Mutating a Nanobody Against a Gamma-Butyrobetaine Hydroxylase-Like Domain

The target was a gamma-butyrobetaine hydroxylase-like N-terminal domain-containing protein from Chloroflexota.

Target sequence: MIRIYFGQHIKIQEQILNRLSIDKVGLYRNKILIRWNDGKECTYDSRELRISCQCAECVEEWSNRKLLDPATVPNDLEVEDHLMIGNYAIQFLWSDGHFTGIFPFNVLYELCP

Starting nanobody, numbered sequentially: QVQLVESGGGLVQAGASLRLSCAASGSIDIDDVLVKGWYRQAPGKQRELVAAIFDRSGRTNYADSVKGRFTISRDRAKNMVYLQMNSLKPEDTAVYYCNFLRKEGGYIKESWGQGTQVTVSS

This is the structural model for those sequences.
């Protein structure tokens, strides 16, 4: 039986998150479906995910100041395509043409509604 | 390496039309091309999007300043993109650049052309 102290619990969760992988990605215009290897299914709103982008065009890296004004993101924003980045992240292409955002798996998992 | 080469620029009078073409050289998998587009840069101004077409779906995006006057189209098999520019105004004077978004090296990346000059006299 594995005994989990607070510190050991955090370590085990970090190991699970570091081995996180995606079983399936479904792109449905205003929604993105991800099924994780632990069986969890997450449905992300495309516009909300687009607004959360942390790339250098959307957030000033050294200050974390938000450069993206959410009002400039169309209400009908859709996901157009994706690319798996190694075994650790997804890059999305959005219908506004934005493509520079790379979302690590642990970040996507934490953003699950 | 992919090179993009624009053509069809020139000097025209206001109200005239021009058609820009952009060809990609080199080996390109058609399925790796995601978006084709046209940008422009006038002297002293930042480069701005004019029009883009999502290669598979055919969805188009236009700058407000060109809507109704410019039409983007593409030929997927030839990896070409076109910009039909009607009712040209002096404000349209700029260097026009072709841009492709492609899957390359495990990422979505841009390729840019060297540009073609469009000058609209009043």
């Amino acid at each position: 039986m594995i005994r989990i102290y607070f510190g050991q619990h955090i370590k085990i969760q970090e190991q699970i998150l570091n081995r996180l992988s995606i079983d399936k990605v479904g792109l449905y215009r205003n929604k993105i479906l991800i099924r994780w290897n632990d069986g969890k299914e997450c449905t992300y709103d495309s516009r909300e995910l687009r607004i959360s982008c942390q790339c250098a065009e959307c957030v000033e890296e050294w200050s974390n100041r938000k450069l993206l004004d959410p009002a400039t993101v169309p209400n009908d924003l859709e996901v157009e395509d994706h690319l798996m980045i190694g075994n650790y992240a997804i890059q999305f292409l959005w219908s506004d043409g934005h493509f520079t955002g790379i979302f690590p798996f642990n970040v996507l998992y934490e953003l699950c509604p | 390496q992919v090179q993009l080469v624009e053509s069809g620029g020139g000097l025209v009078q206001a109200g005239a039309s021009l058609r820009l073409s952009c060809a990609a050289s080199g080996s390109i998998d058609i399925d790796d091309v995601l978006v084709k587009g046209w940008y422009r840069q006038a002297p002293g101004k930042q480069r701005e999007l004019v029009a883009a077409i999502f290669d598979r779906s055919g969805r188009t995006n236009y700058a407000d300043s060109v809507k109704g006057r410019f039409t983007i189209s593409r030929d997927r098999a030839k990896n070409m993109v076109y910009l039909q520019m009607n009712s040209l105004k002096p404000e349209d004077t700029a260097v026009y650049y072709c841009n492709f978004l492609r899957k390359e090296g495990g990422y979505i990346k841009e390729s840019w052309g060297q540009g073609t000059q469009v000058t609209v006299s009043s």

All structures and outcomes here were computed predictions, and no binding was measured.

Mutant 1. K103R replaced a CDR3 lysine that formed a salt bridge with target Asp81 and rested against Leu83. All told, the variant was predicted to bind more strongly than the starting design, and it became the baseline. Arg103 kept the salt bridge but no longer lay against Leu83, so the contacts did not explain the gain.

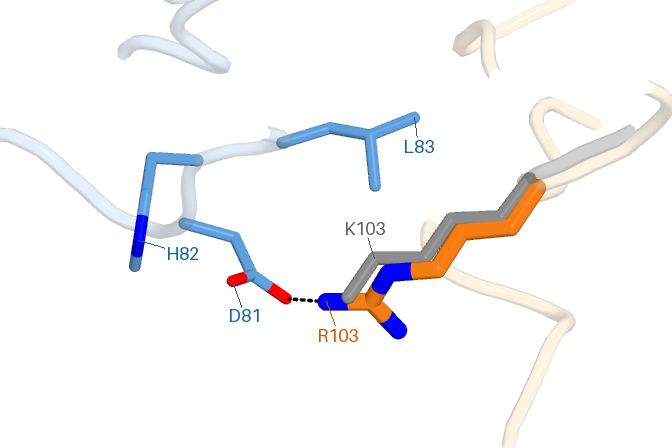
K103R near target Asp81, His82 and Leu83, with the old side chain gray, the new one orange and target residues blue. Each close-up shows one of several predicted models, with close polar atoms joined by dashes; only those that persist from model to model count as bonds in the text.

Mutant 2. L34R changed a CDR1 leucine that lay against target Leu93. Engineered into the baseline, the mutation loosened predicted binding and was dropped. Arg34 paired with target Asp81 and hydrogen-bonded to the His82 backbone, while binder Arg103 lost its own salt bridge. The two arginines may have competed for the same carboxylate.

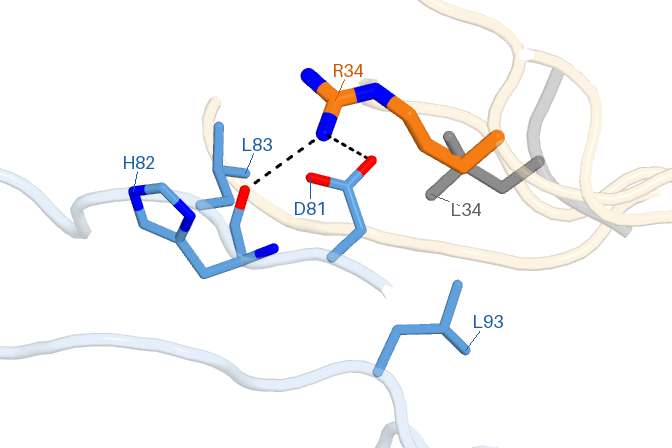
L34R near target Asp81, His82, Leu83 and Leu93.

Mutant 3. R103K and Y107N altered CDR3, where Arg103 paired with target Asp81 and Tyr107 leaned on target Ile85 and Ile102. The variant's affinity was estimated to be far lower than that of the baseline, which stood. Both new side chains made only glancing contact, and binder Ile108 lost its backbone hydrogen bond to target Gln91. Lysine had already fared worse than arginine here, and losing the aromatic ring may have unsettled the loop further.

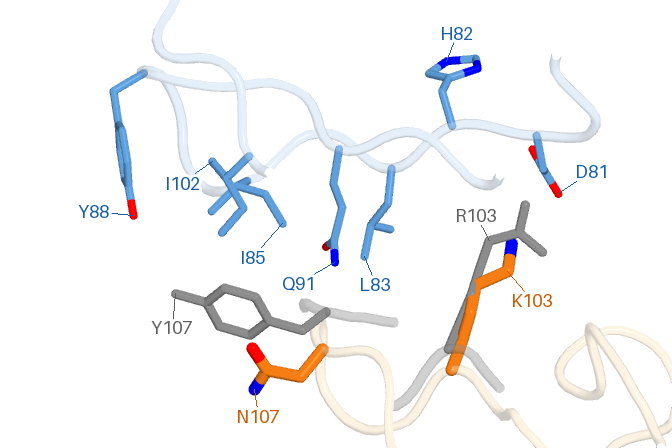
R103K and Y107N near target Asp81, Leu83, Ile85, Gln91 and Ile102.

Mutant 4. R103G removed the CDR3 side chain that paired with target Asp81. It left the modelled hold on the target far looser than the baseline's and was discarded. No reliable binding arrangement emerged, which suggested that the loop needed the positive charge, tolerated glycine's flexibility poorly, or both.

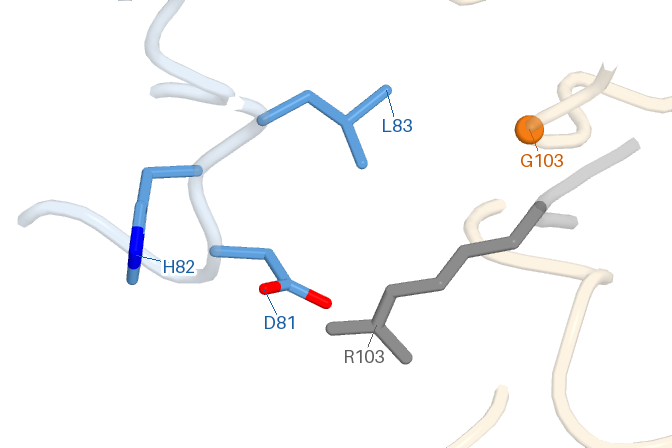
R103G near target Asp81, His82 and Leu83.

Mutant 5. I108Q replaced a CDR3 isoleucine that touched target Leu83, Gln91 and Phe99 and hydrogen-bonded through its backbone to Gln91. Against the baseline, it was predicted to make the nanobody a better binder, and it was carried forward with K103R. The nanobody shifted, setting Gln108 against target Leu83 and Ile85 with a main-chain hydrogen bond to the Met84 backbone. Binder Val35 and Leu49 reached target Phe99, while CDR2 gave up contacts with target Glu78 and Ser95. The polar side chain probably favored a placement in which CDR3 paired with the target strand.

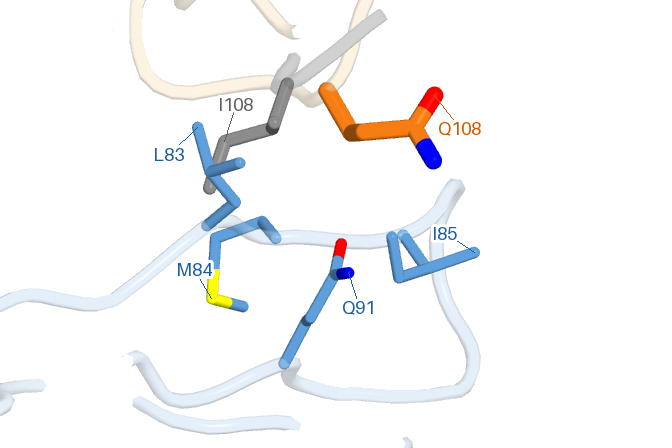
I108Q near target Leu83, Met84, Ile85 and Gln91, with the old binder laid onto the new pose.

Mutant 6. L34R and R103K came together. In the shifted pose, Leu34 touched target Asp81, Leu83 and Leu93, while Arg103 engaged target Asp81, Leu83 and the His82 backbone. The prediction flagged the pair as probably tighter than the baseline, and both were kept. Arg34 and Lys103 each formed a salt bridge with Asp81, and binder Gln108 gained a hydrogen bond to target Gln91. The carboxylate was now shared, unlike in mutant 2, perhaps because of the new pose or the smaller lysine. Neither mutation could be credited alone.

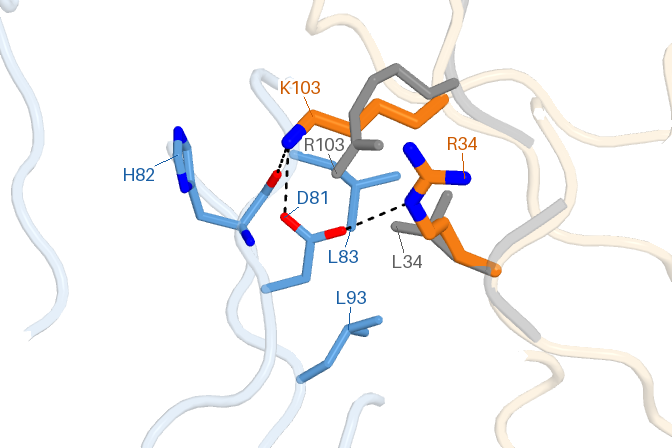
L34R and R103K near target Asp81, His82, Leu83 and Leu93.

Mutant 7. R34H exchanged the CDR1 arginine that paired with target Asp81. Overall, the variant was predicted to bind more weakly than the baseline, so arginine stayed. His34 hydrogen-bonded to Asp81 and touched target Leu93, but a shorter, mostly neutral side chain was probably a poor substitute for a charged partner.

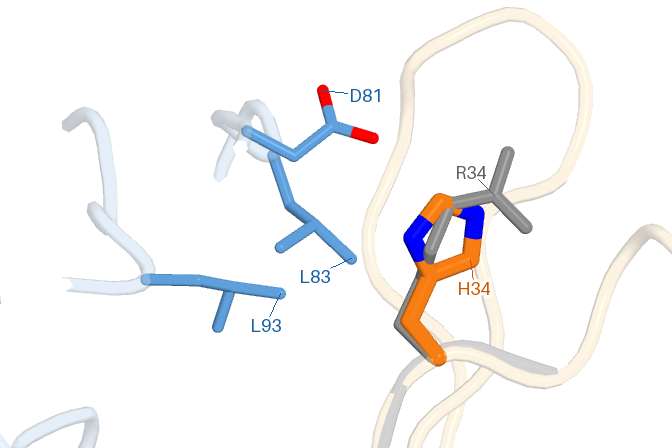
R34H near target Asp81, Leu83 and Leu93.

Mutant 8. A52L enlarged a CDR2 alanine that sat against target Phe99, and L101I reshaped a CDR3 leucine that grazed target Gln91, Leu93 and Phe99. Built into the baseline, the mutations greatly loosened predicted binding and were not kept. Ile101 met Phe99, but Leu52 only brushed target Gly97, and the nanobody moved, separating its framework Leu49 from Phe99. Crowding around that ring was a plausible cause, although the two mutations were not separated.

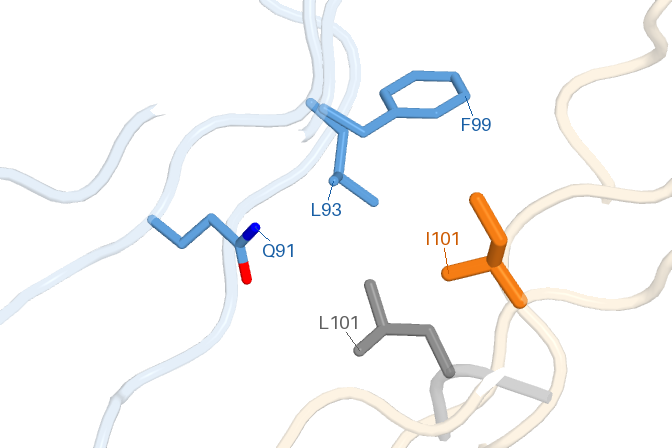
L101I near target Gln91, Leu93 and Phe99.

Mutant 9. Q108M replaced the CDR3 glutamine that touched target Leu83 and Ile85 and hydrogen-bonded to Gln91 and the Met84 backbone. Affinity was estimated to be far below the baseline's, and glutamine was retained. Met108 settled among target Leu83, Gln91, Leu93 and Phe99 without those hydrogen bonds, while binder Val35, Leu49 and Ala52 left Phe99. CDR2 contacts from the starting design returned, suggesting that a hydrophobic residue here drew the nanobody toward its earlier pose.

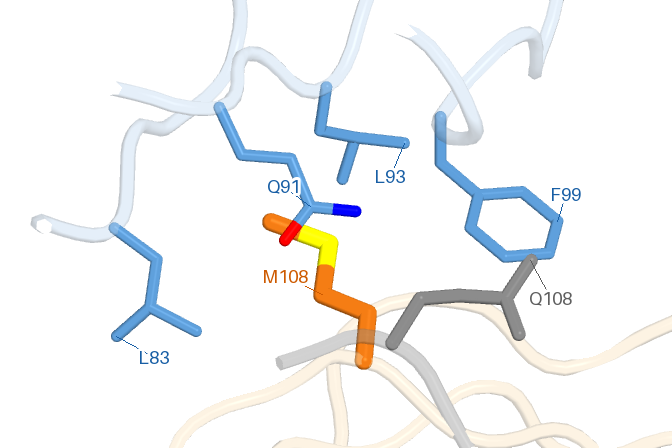
Q108M near target Leu83, Gln91, Leu93 and Phe99, with the old binder laid onto the new pose.

Mutant 10. F54T removed a CDR2 ring lying against target Glu80, Leu93, Gly97 and Phe99, and K103E reversed the CDR3 charge facing target Asp81. The pair left the computed hold much looser than the baseline's and was discarded. Thr54 scarcely reached Glu80, and Glu103 kept only its contact with target Leu83. Lost aromatic packing and repulsion from Asp81 could both have contributed.

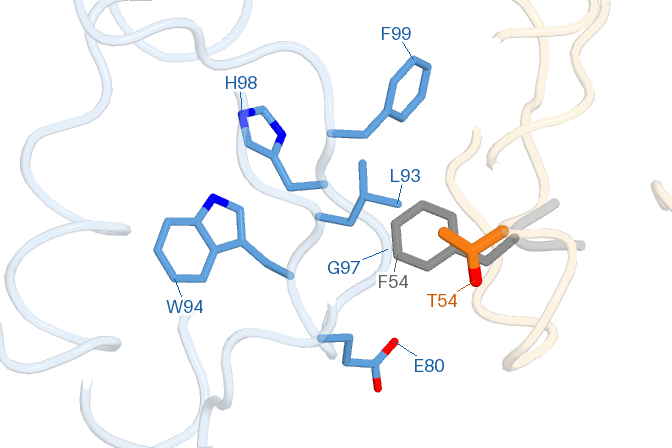
F54T near target Glu80, Leu93, Gly97 and Phe99.

Mutant 11. S57I and N61G changed CDR2 residues that hydrogen-bonded to target Glu80 and the Gly97 backbone, respectively. Against the baseline, they were predicted to make a far poorer binder, and neither was kept. Ile57 merely skimmed Glu80, Gly61 made no lasting contact, and the pose moved, taking binder Phe54 off Glu80. One or both of the lost hydrogen bonds had probably helped to position CDR2.

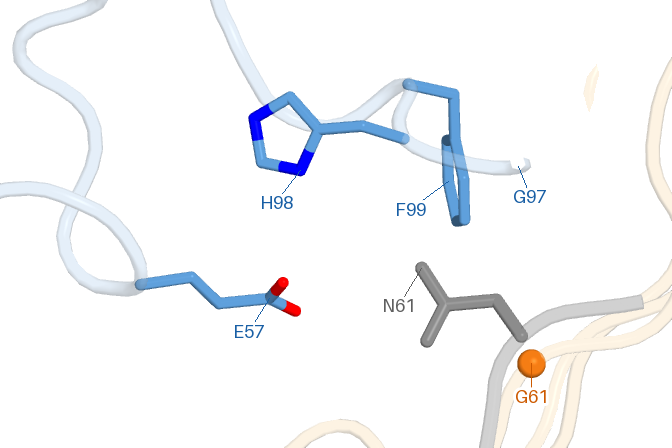
N61G near target Glu57, Gly97, His98 and Phe99.

Mutant 12. Y107V shortened the CDR3 residue that now rested on target Met84 and Gly86. It was flagged as probably indistinguishable from the baseline in predicted binding, and tyrosine stayed. Val107 hardly reached either residue, while binder Arg59 gained contact with target Gly97. The ring apparently contributed little in this pose.

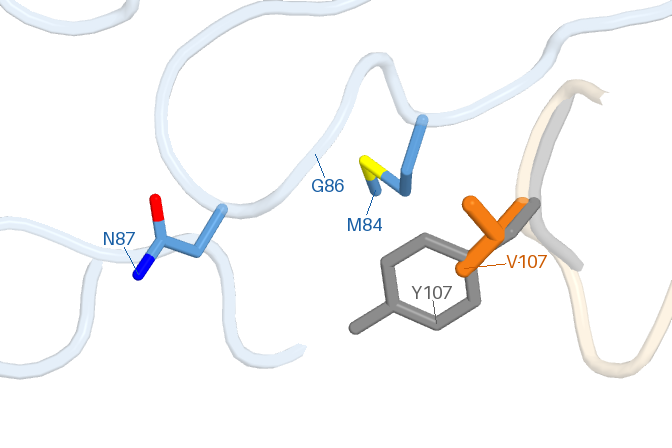
Y107V near target Met84, Gly86 and Asn87.

Mutant 13. Q108N trimmed a methylene from the CDR3 glutamine engaging target Leu83, Met84, Ile85 and Gln91. All told, the variant was expected to bind about as well as the baseline, which was left unchanged. Asn108 reproduced the packing and hydrogen bonds, so the amide seemed to matter more than the side chain's length.

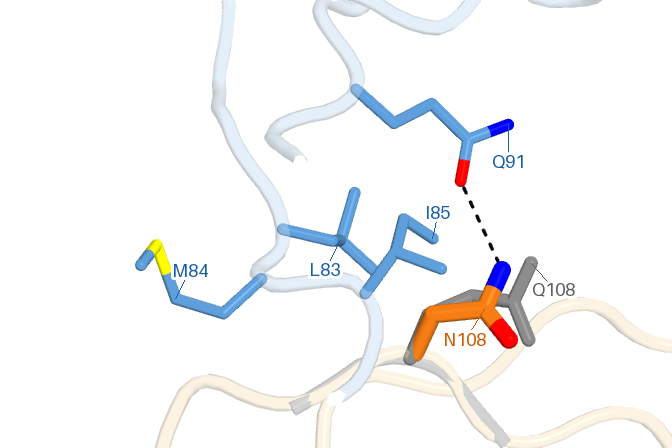
Q108N near target Leu83, Met84, Ile85 and Gln91.

Mutant 14. Y107F removed the hydroxyl from the CDR3 ring lying on target Met84 and Gly86. Introduced into the baseline, the mutation roughly preserved predicted binding and was not adopted. Phe107 made the same contacts, implying that the hydroxyl was dispensable.

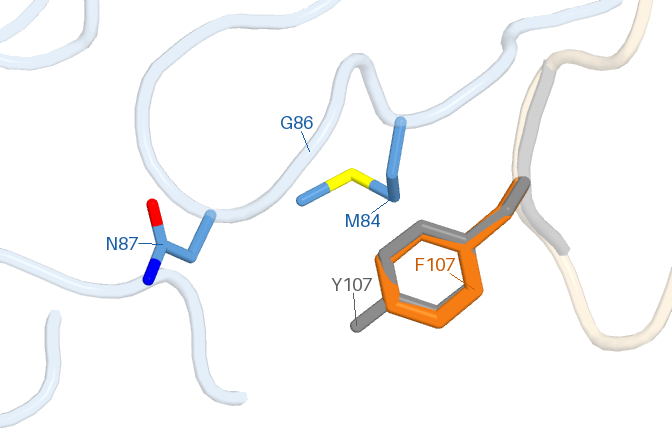
Y107F near target Met84, Gly86 and Asn87.

Mutant 15. S57V replaced the CDR2 serine bonded to target Glu80, and L101F enlarged the CDR3 leucine that lightly touched target Gln91, Leu93 and Phe99. The variant's estimated affinity was lower than the baseline's, and it was set aside. Phe101 pressed against Gln91 and Phe99, but Val57 lacked a hydroxyl for Glu80. The lost hydrogen bond may have outweighed the added packing, or the larger ring may itself have fitted poorly.

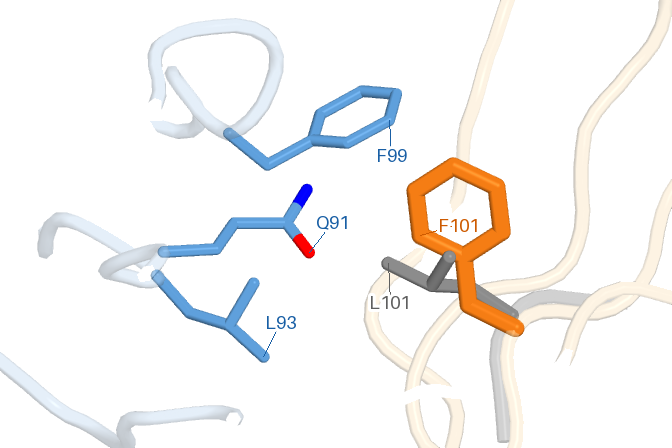
L101F near target Gln91, Leu93 and Phe99.

Mutant 16. R34F replaced the CDR1 partner of target Asp81, and R59Y replaced a CDR2 arginine that paired with target Glu80 and hydrogen-bonded to the Ser95 backbone. Together they left the modelled hold looser, and the baseline stood. Phe34 lay against target Asp81, Leu83 and Leu93, and Tyr59 against Ser95. The arginine salt bridges vanished, as did that of binder Lys103, suggesting that aromatic packing could not replace charge pairing along this acidic stretch.

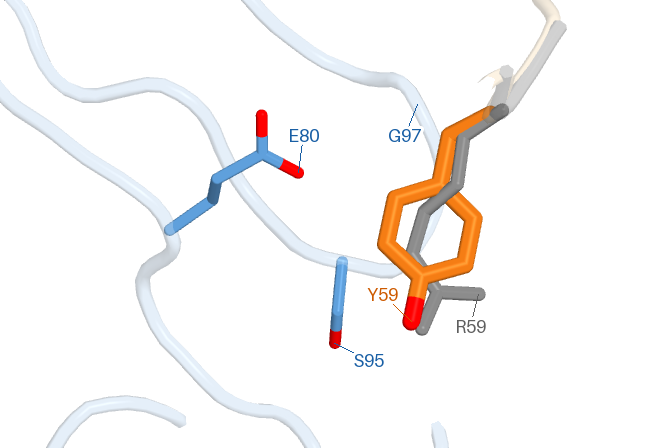
R59Y near target Glu80, Ser95 and Gly97.

The best design was mutant 6, which differed from the start by L34R and I108Q, position 103 having returned to lysine. It was predicted to bind far better than the starting nanobody, through a confidently modelled interface.

Final sequence: QVQLVESGGGLVQAGASLRLSCAASGSIDIDDVRVKGWYRQAPGKQRELVAAIFDRSGRTNYADSVKGRFTISRDRAKNMVYLQMNSLKPEDTAVYYCNFLRKEGGYQKESWGQGTQVTVSS

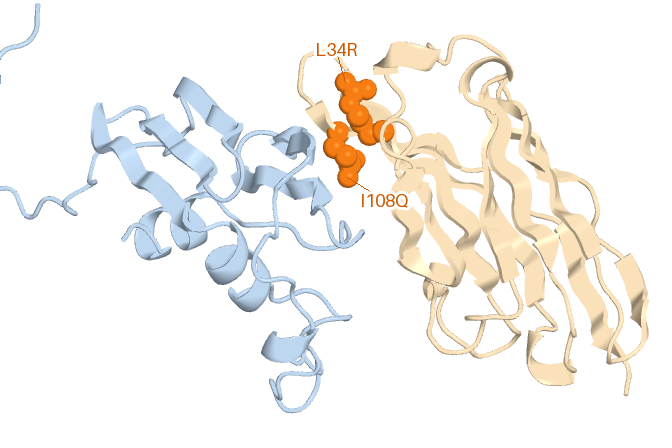
The final complex, with the target pale blue, the binder pale orange and the side chains changed by L34R and I108Q as orange spheres.

The predictions favored positive charge facing the target's acidic strand, with binder Arg34 and Lys103 at Asp81 and binder Arg59 at Glu80. They also favored an amide, glutamine or asparagine, at binder position 108, which bonded to target Gln91 while its backbone paired with Met84. Around target Leu93 and Phe99, the preferred design placed hydrophobic Val35 and Leu49, a small Ala52 and an aromatic Phe54. Its polar Ser57 and Asn61 supplied hydrogen bonds to target Glu80 and Gly97, while its position 107 tolerated tyrosine, phenylalanine or valine in the final pose.

The clearest binder substitutions to avoid were glycine at 103, methionine or isoleucine at 108, and histidine at 34. Arginines at both 34 and 103 were disfavored in the original pose. On the weaker evidence of double mutants, the predictions also argued against an acid at 103, added bulk at 52, a small residue at 54, nonpolar replacements at 57 and 61, and aromatic rings in place of the salt-bridging arginines.